# Fitting a nanobody to a sulfur carrier protein

A binding site that mixes hydrocarbon, charge and backbone poses a problem of chemical matching. Nonpolar groups must be covered, while polar groups that lose their water need new partners. The molybdopterin synthase sulfur carrier subunit from Nitrososphaerota presents such a site, with hydrophobic strands bordered by polar loops and a tail ending in two glycines.

Target sequence: MNQIKFFGNICNHNDKNNFSVDLANLSINQMLEILNTEYNVEQSILDKNNILIAINNVEISVLNNHDTIINSGDEISIISISHGG

The binder was a nanobody of 122 residues, numbered here sequentially along the chain.

Starting sequence: QVQLVESGGGLVQAGGSLRLSCAASGSTDSIQVMGWYRQAPGKQRELVAVIFGGGTTHYADSVEGRSTISSDNAKNTVYLQLSSLKPEDTAVYYCNALSDDDDDPDVTYEYWGQGTQVTVSS

A model of the two together, with the target as the first chain:
Amino acid sequence: MNQIKFFGNICNHNDKNNFSVDLANLSINQMLEILNTEYNVEQSILDKNNILIAINNVEISVLNNHDTIINSGDEISIISISHGG
Amino acid sequence: QVQLVESGGGLVQAGGSLRLSCAASGSTDSIQVMGWYRQAPGKQRELVAVIFGGGTTHYADSVEGRSTISSDNAKNTVYLQLSSLKPEDTAVYYCNALSDDDDDPDVTYEYWGQGTQVTVSS
Repeated sequence: MNQIKFFGNICNHNDKNNFSVDLANLSINQMLEILNTEYNVEQSILDKNNILIAINNVEISVLNNHDTIINSGDEISIISISHGG
Repeated sequence: QVQLVESGGGLVQAGGSLRLSCAASGSTDSIQVMGWYRQAPGKQRELVAVIFGGGTTHYADSVEGRSTISSDNAKNTVYLQLSSLKPEDTAVYYCNALSDDDDDPDVTYEYWGQGTQVTVSS
């Protein structure tokens, strides 16, 4: 199981900023698709110009960017950076 | 509660440098991410740089190669070094902190400083 934590007014359809989901062995791209299609997070909010993504407090640009593979137990932080523009 | 106080802004000639500081106080142990944003007159606030608790950094394209974000965890202070400044860098620069709630990990908070003016003359 993985923990996803949203910062900066991103919420799933239950208005939670933190929740559990099984993402083991999926890429960041696949995670974003699941958030959009299964958790009703709008595609515009998940646009890479609007967010930063970290795994265990390590930003994915230091890893394999959106091709980074998620391991079981990883904590994923999604940070909104688009505060009015 | 977290309080953020920015300093280091001012008037500088194009091509010059400035170092901005952001001191955090209060419940600082819950802070996960700190960063700098800026807002020019008539524009929307935009990201400048972010530093994560693990030390990883991210920079907006507009300042990549001309800025460095760093932290001094002993002082709960984050710095933004700006160099090769251009008139388009003129803006109010805001410190930002993103934290968890101490008692409920499902809750997150966003804190802003009051801002520090940077003015770059040609």

All structures and binding effects described here were computed, and none has been tested by experiment.

In the starting model, binder F52 in CDR2 lay against target L52, A54, E59 and I79, while binder L98 in CDR3 covered target F7 and I79. The rest of CDR3 reached target K5, N17, N18 and H83, and framework residues met the tail. Each variant added one mutation to the best design so far.

## L98→I

The binder with L98→I was expected to bind less avidly than the starting design. In CDR3, leucine had rested on target F7 and I79, but the isoleucine variant could not be placed with confidence. Isoleucine is equally hydrophobic but branches closer to the backbone, so shape probably mattered here. Leucine was retained.

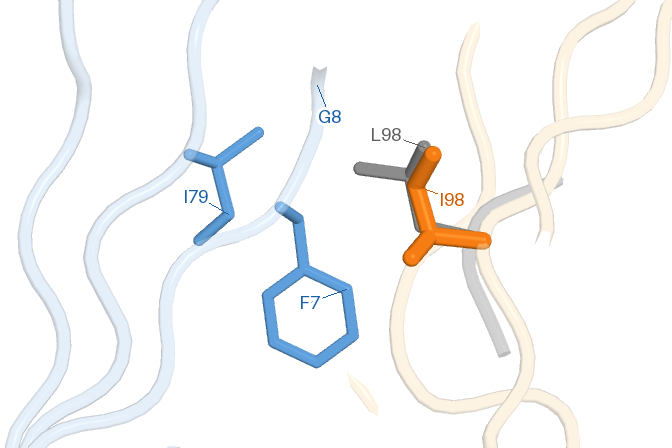
L98→I is overlaid on the earlier pose near target F7, G8 and I79, with the old side chain gray, the new one orange and target residues blue. Throughout, dashed lines are the polar contacts of just the one model drawn; the text follows the consensus of the predictions, so the two can differ.

## D104→N

Introducing D104→N increased the predicted affinity, and the mutation was carried forward. Neither side chain at this CDR3 position touched the target consistently. Elsewhere, binder H58 gained packing and a hydrogen bond with target E59, and binder D106 paired backbones with target N18, while binder Y37, E110 and W112 lost contacts with target H83. Removing one charge from a very acidic loop may have changed its preferred conformation, an indirect effect.

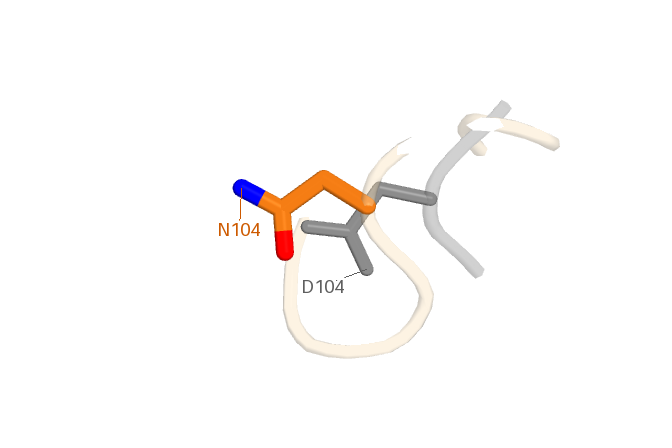
D104→N is shown with no target residue close enough to draw.

## G53→S

Next to the best design so far, the G53→S variant was predicted to bind about equally well. The CDR2 glycine had only grazed target N57, whereas serine formed a hydrogen bond to it, as did binder Q32. Other contacts disappeared, including binder V50 against target L52, and the gains and losses may have canceled. Glycine was kept.

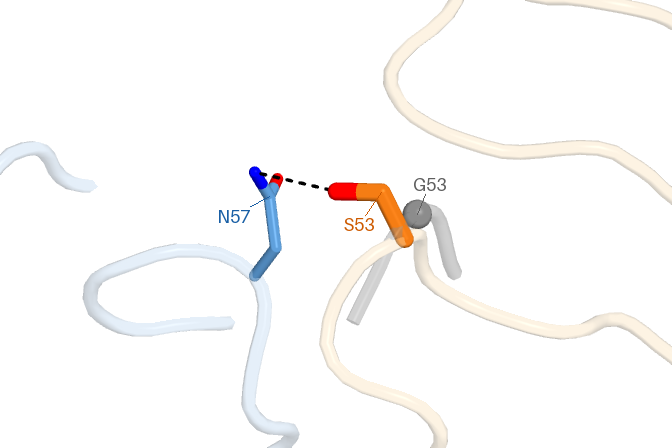
G53→S is shown beside target N57.

## E110→V

The predicted effect of E110→V on binding was strongly unfavorable, and it was discarded. This CDR3 glutamate had lain against target G84 and formed a hydrogen bond to the backbone of G85. Valine, which is shorter and has a nonpolar side chain, could not supply that bond, a plausible reason why no reliable binding arrangement emerged.

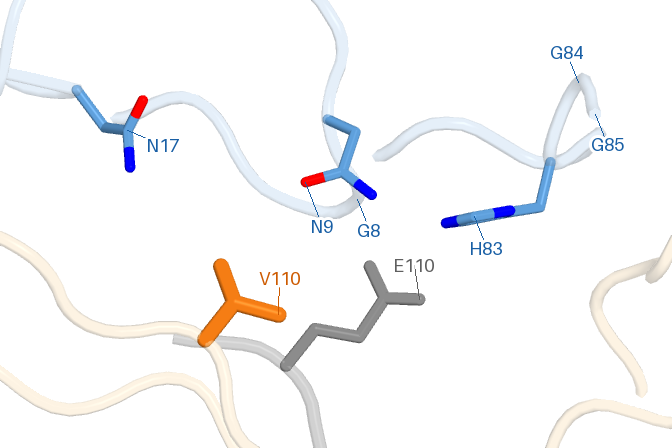
E110→V is shown near target G8, N9, N17, H83, G84 and G85.

## F52→Y

Carrying F52→Y, the modeled complex appeared about as stable as that of the best design so far. The CDR2 ring kept target A54, E59 and I79, exchanged L52 for N57, and gained a hydrogen bond to E59. The binder also shifted, with its V33 moving from target I79 to F7 and its Y37 from I81 to G8 and S80. The hydroxyl was apparently accommodated without net benefit, so phenylalanine stayed.

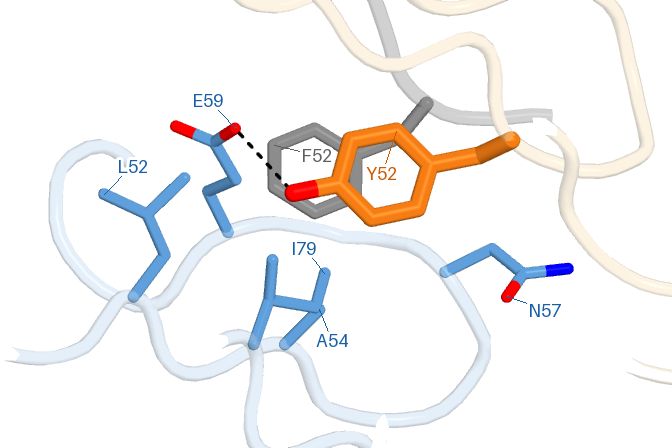
F52→Y is shown among target L52, A54, N57, E59 and I79.

## T108→K

Predicted affinity following T108→K was much lower, and threonine was retained. This CDR3 residue had nestled against target F7 and N17, with a hydrogen bond to the backbone of F6 and another from its own backbone to N17. The lysine variant had no dependable placement. A long cation probably could not replace a compact hydroxyl-bearing group, especially near target K5.

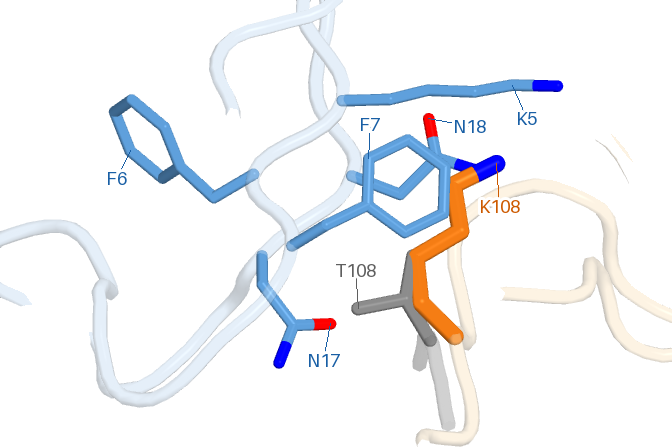
T108→K is overlaid on the earlier pose near target K5, F6, F7, N17 and N18.

## F52→H

The binder with F52→H was expected to bind far less avidly than the best design so far, and it was set aside. The phenylalanine contacts with target L52, A54, E59 and I79 gave way to an uncertain model of the complex. Since tyrosine had been tolerated, the smaller, more polar histidine ring probably covered this largely nonpolar patch too poorly.

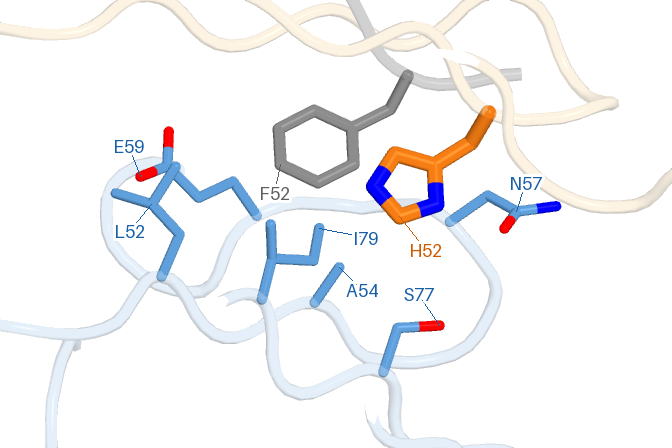
F52→H is shown among target L52, A54, N57, E59, S77 and I79.

## E110→S

Introducing E110→S sharply decreased the predicted affinity, so glutamate stayed. No trustworthy arrangement replaced the one in which it met target G84 and G85. Serine can form hydrogen bonds, yet it fared as poorly as valine. Together, the two variants suggested that this position needed the reach of glutamate, its charge, or both.

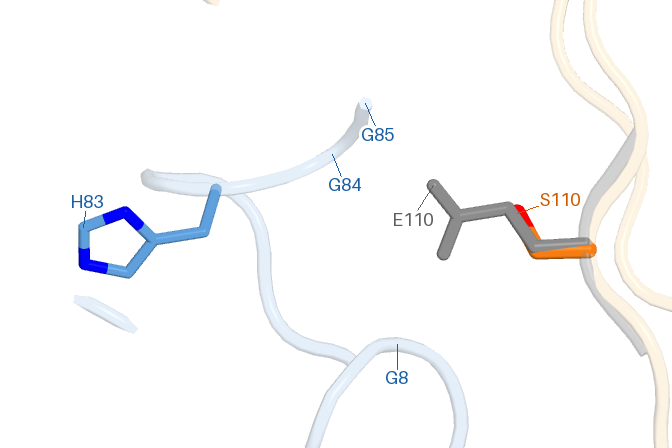
E110→S is overlaid on the earlier pose near target G8, H83, G84 and G85.

## D106→K

Next to the best design so far, the D106→K variant was predicted to bind worse, and it was dropped. The CDR3 aspartate had packed against target K16 and formed a salt bridge with it, while its backbone paired with those of N17 and N18. With lysine, the binder's position became uncertain. Reversing the charge presumably turned attraction to K16 into repulsion.

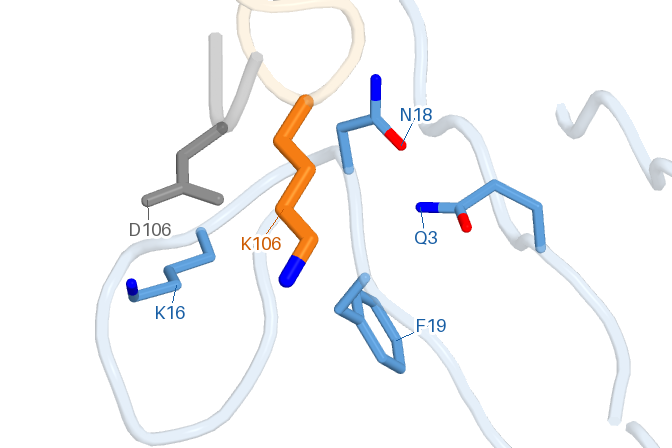
D106→K is overlaid on the earlier pose near target Q3, K16, N18 and F19.

## T108→R

The predicted effect of T108→R was unfavorable, though less severe than that of lysine, and threonine again remained. Its close fit against target F6, F7 and N17 gave way to no reliable arrangement. Arginine offers several hydrogen bond donors, but like lysine it is long and positive, and either property may have been ill suited to this spot.

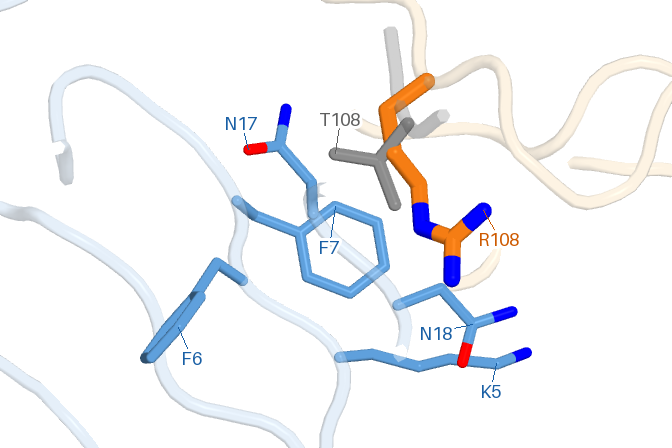
T108→R is shown near target K5, F6, F7, N17 and N18.

## D100→G

Carrying D100→G, the modeled complex appeared less stable, and the mutation was rejected. The CDR3 aspartate had formed a salt bridge with target K5, whereas the glycine variant could not be positioned reliably. Glycine removed the charge and may also have loosened the loop. Unlike the dispensable charge at binder position 104, this one had a direct partner.

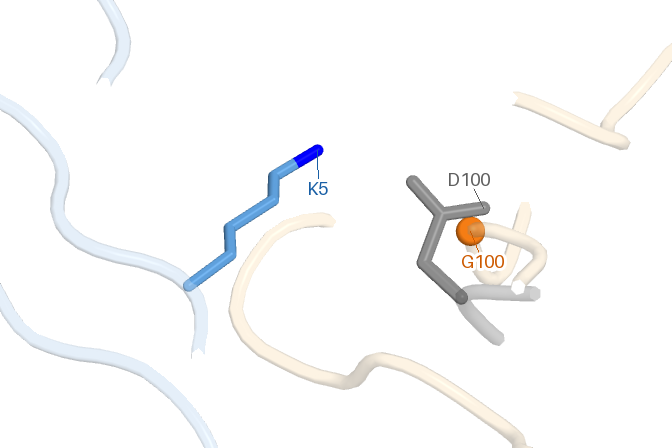
D100→G is shown beside target K5.

## Y109→A

Predicted affinity following Y109→A was higher, and this variant became the best design so far. The CDR3 tyrosine had made no consistent target contact, and alanine merely brushed target F7. Binder Q32 lost contact with F7, and binder T56 and D106 lost hydrogen bonds to the backbones of target N57 and N18, respectively. The contacts did not explain the gain, although removing a bulky ring may have helped the loop settle.

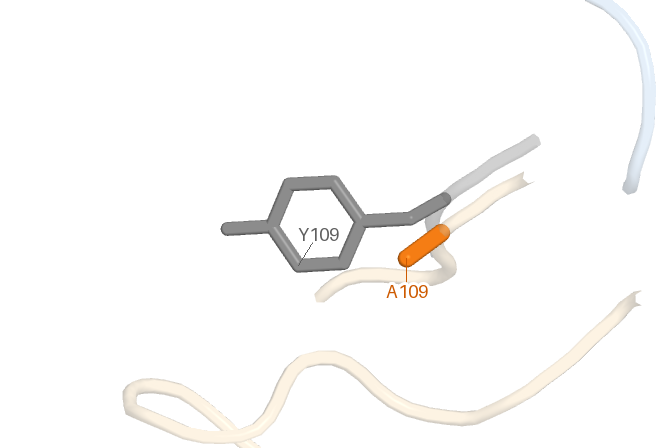
Y109→A is shown with no target residue close enough to draw.

## F52→R

The binder with F52→R was expected to bind far less avidly than the best design so far, and phenylalanine was kept. Arginine might in principle have paired with target E59, but no credible arrangement was found. A flexible, charged chain was probably a poor cover for target L52, A54 and I79, consistent with a preference for a six-membered aromatic ring.

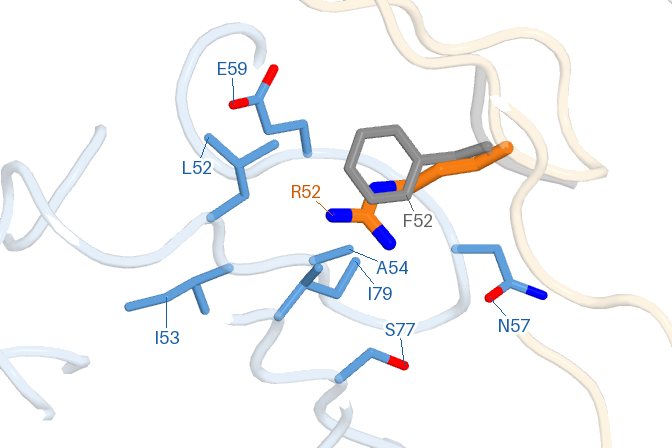
F52→R is overlaid on the earlier pose near target L52, A54, N57, E59 and I79.

## G53→Q

Introducing G53→Q left the predicted affinity essentially unchanged, and it was not adopted. Glutamine rested against target N57, which glycine had scarcely reached, and binder R45 gained contact with target G85. As with serine, extra contact brought no evident benefit, suggesting that this position had room to spare but contributed little.

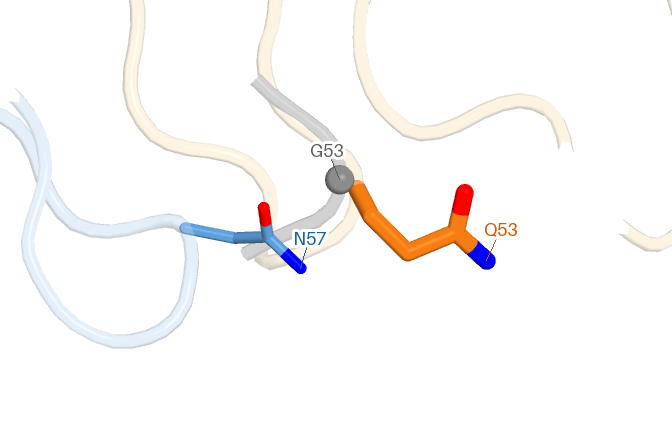
G53→Q is shown beside target N57.

## V107→Y

Next to the best design so far, the V107→Y variant was predicted to bind better, and it was carried forward. The CDR3 valine had only skimmed target N17 and N18, whereas tyrosine lay against K16. Neighboring binder D106 recovered its packing and salt bridge with K16 and its backbone pairing with N17. An aromatic ring can cover the hydrocarbon portion of a lysine, and here it may have steadied K16 beside the aspartate.

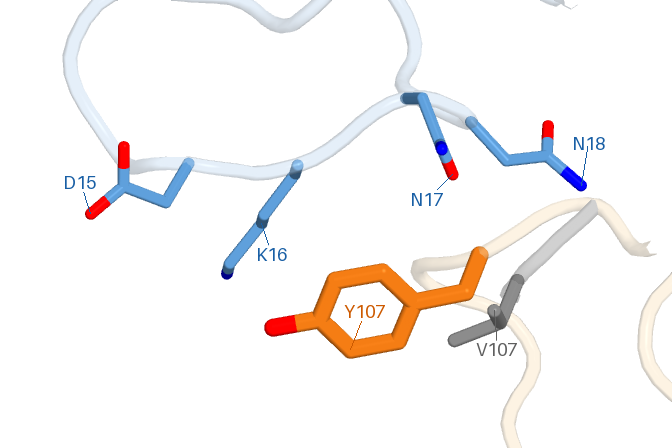
V107→Y is shown near target D15, K16, N17 and N18.

## S99→F

The predicted effect of S99→F was strongly unfavorable, and it was discarded. Both serine and phenylalanine at this CDR3 position made only glancing contact with target F7, so the contacts offered no explanation. The large ring may have disturbed the loop between binder L98 and D100, both of which engaged the target.

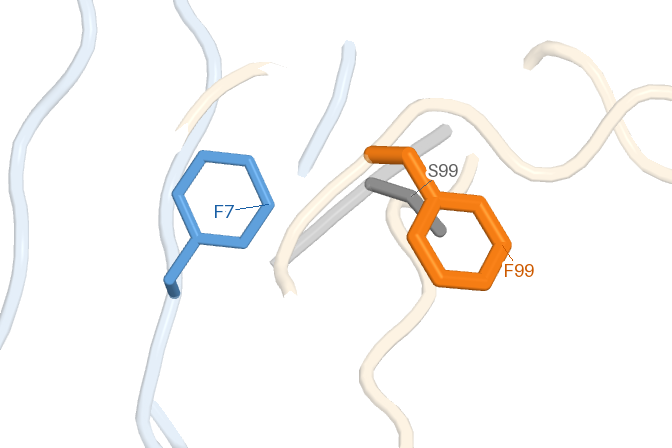
S99→F is shown beside target F7.

## S99→T

Carrying S99→T, the modeled complex appeared about as stable as that of the best design so far, and serine was retained. Threonine, too, scarcely reached target F7. Its tolerance, set against the result for phenylalanine, suggested room for an extra methyl group but not for a bulky ring.

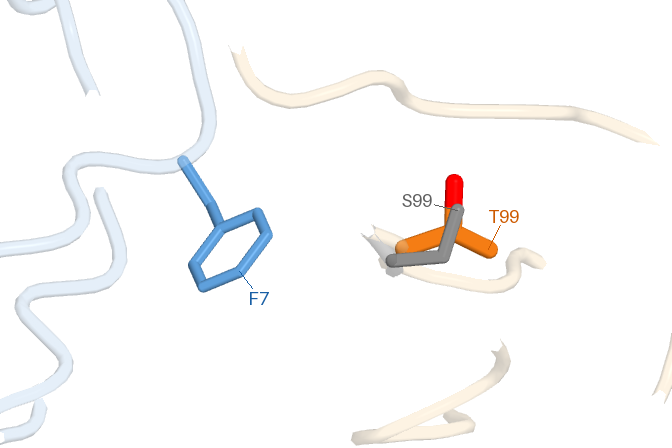
S99→T is shown beside target F7.

## The resulting design

The best design overall combined D104→N, Y109→A and V107→Y, all in CDR3. It was predicted to bind far better than the starting nanobody, and its interface was modeled with confidence.

Final sequence: QVQLVESGGGLVQAGGSLRLSCAASGSTDSIQVMGWYRQAPGKQRELVAVIFGGGTTHYADSVEGRSTISSDNAKNTVYLQLSSLKPEDTAVYYCNALSDDDDNPDYTAEYWGQGTQVTVSS

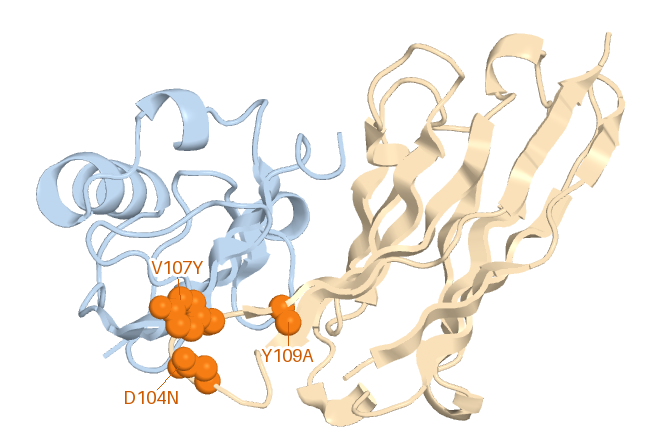
The whole final complex is shown with the target pale blue, the binder pale orange and the side chains changed from the start as orange spheres.

## What the target asks of a binder

The predictions favored hydrophobic cover of the target's strands. Binder position 52 suited phenylalanine or tyrosine over target A54 and I79, but not histidine or arginine. Position 98 preferred leucine to isoleucine against target F7 and I79.

Along the polar edge, they favored aspartates at binder positions 100 and 106, facing target K5 and K16, with tyrosine at 107 also against K16. The compact threonine at 108 supplied a hydrogen bond to the backbone of target F6. Glutamate at 110 was strongly preferred to valine or serine when tested, although its contacts with the tail did not persist in the final model.

Away from the main contacts, the predictions favored asparagine at binder position 104, alanine at 109 and a small residue at 99, while 53 was permissive. They argued against positive charges at 106 and 108, loss of the aspartate at 100, a bulky ring at 99, and assuming that an added hydrogen bond must strengthen binding.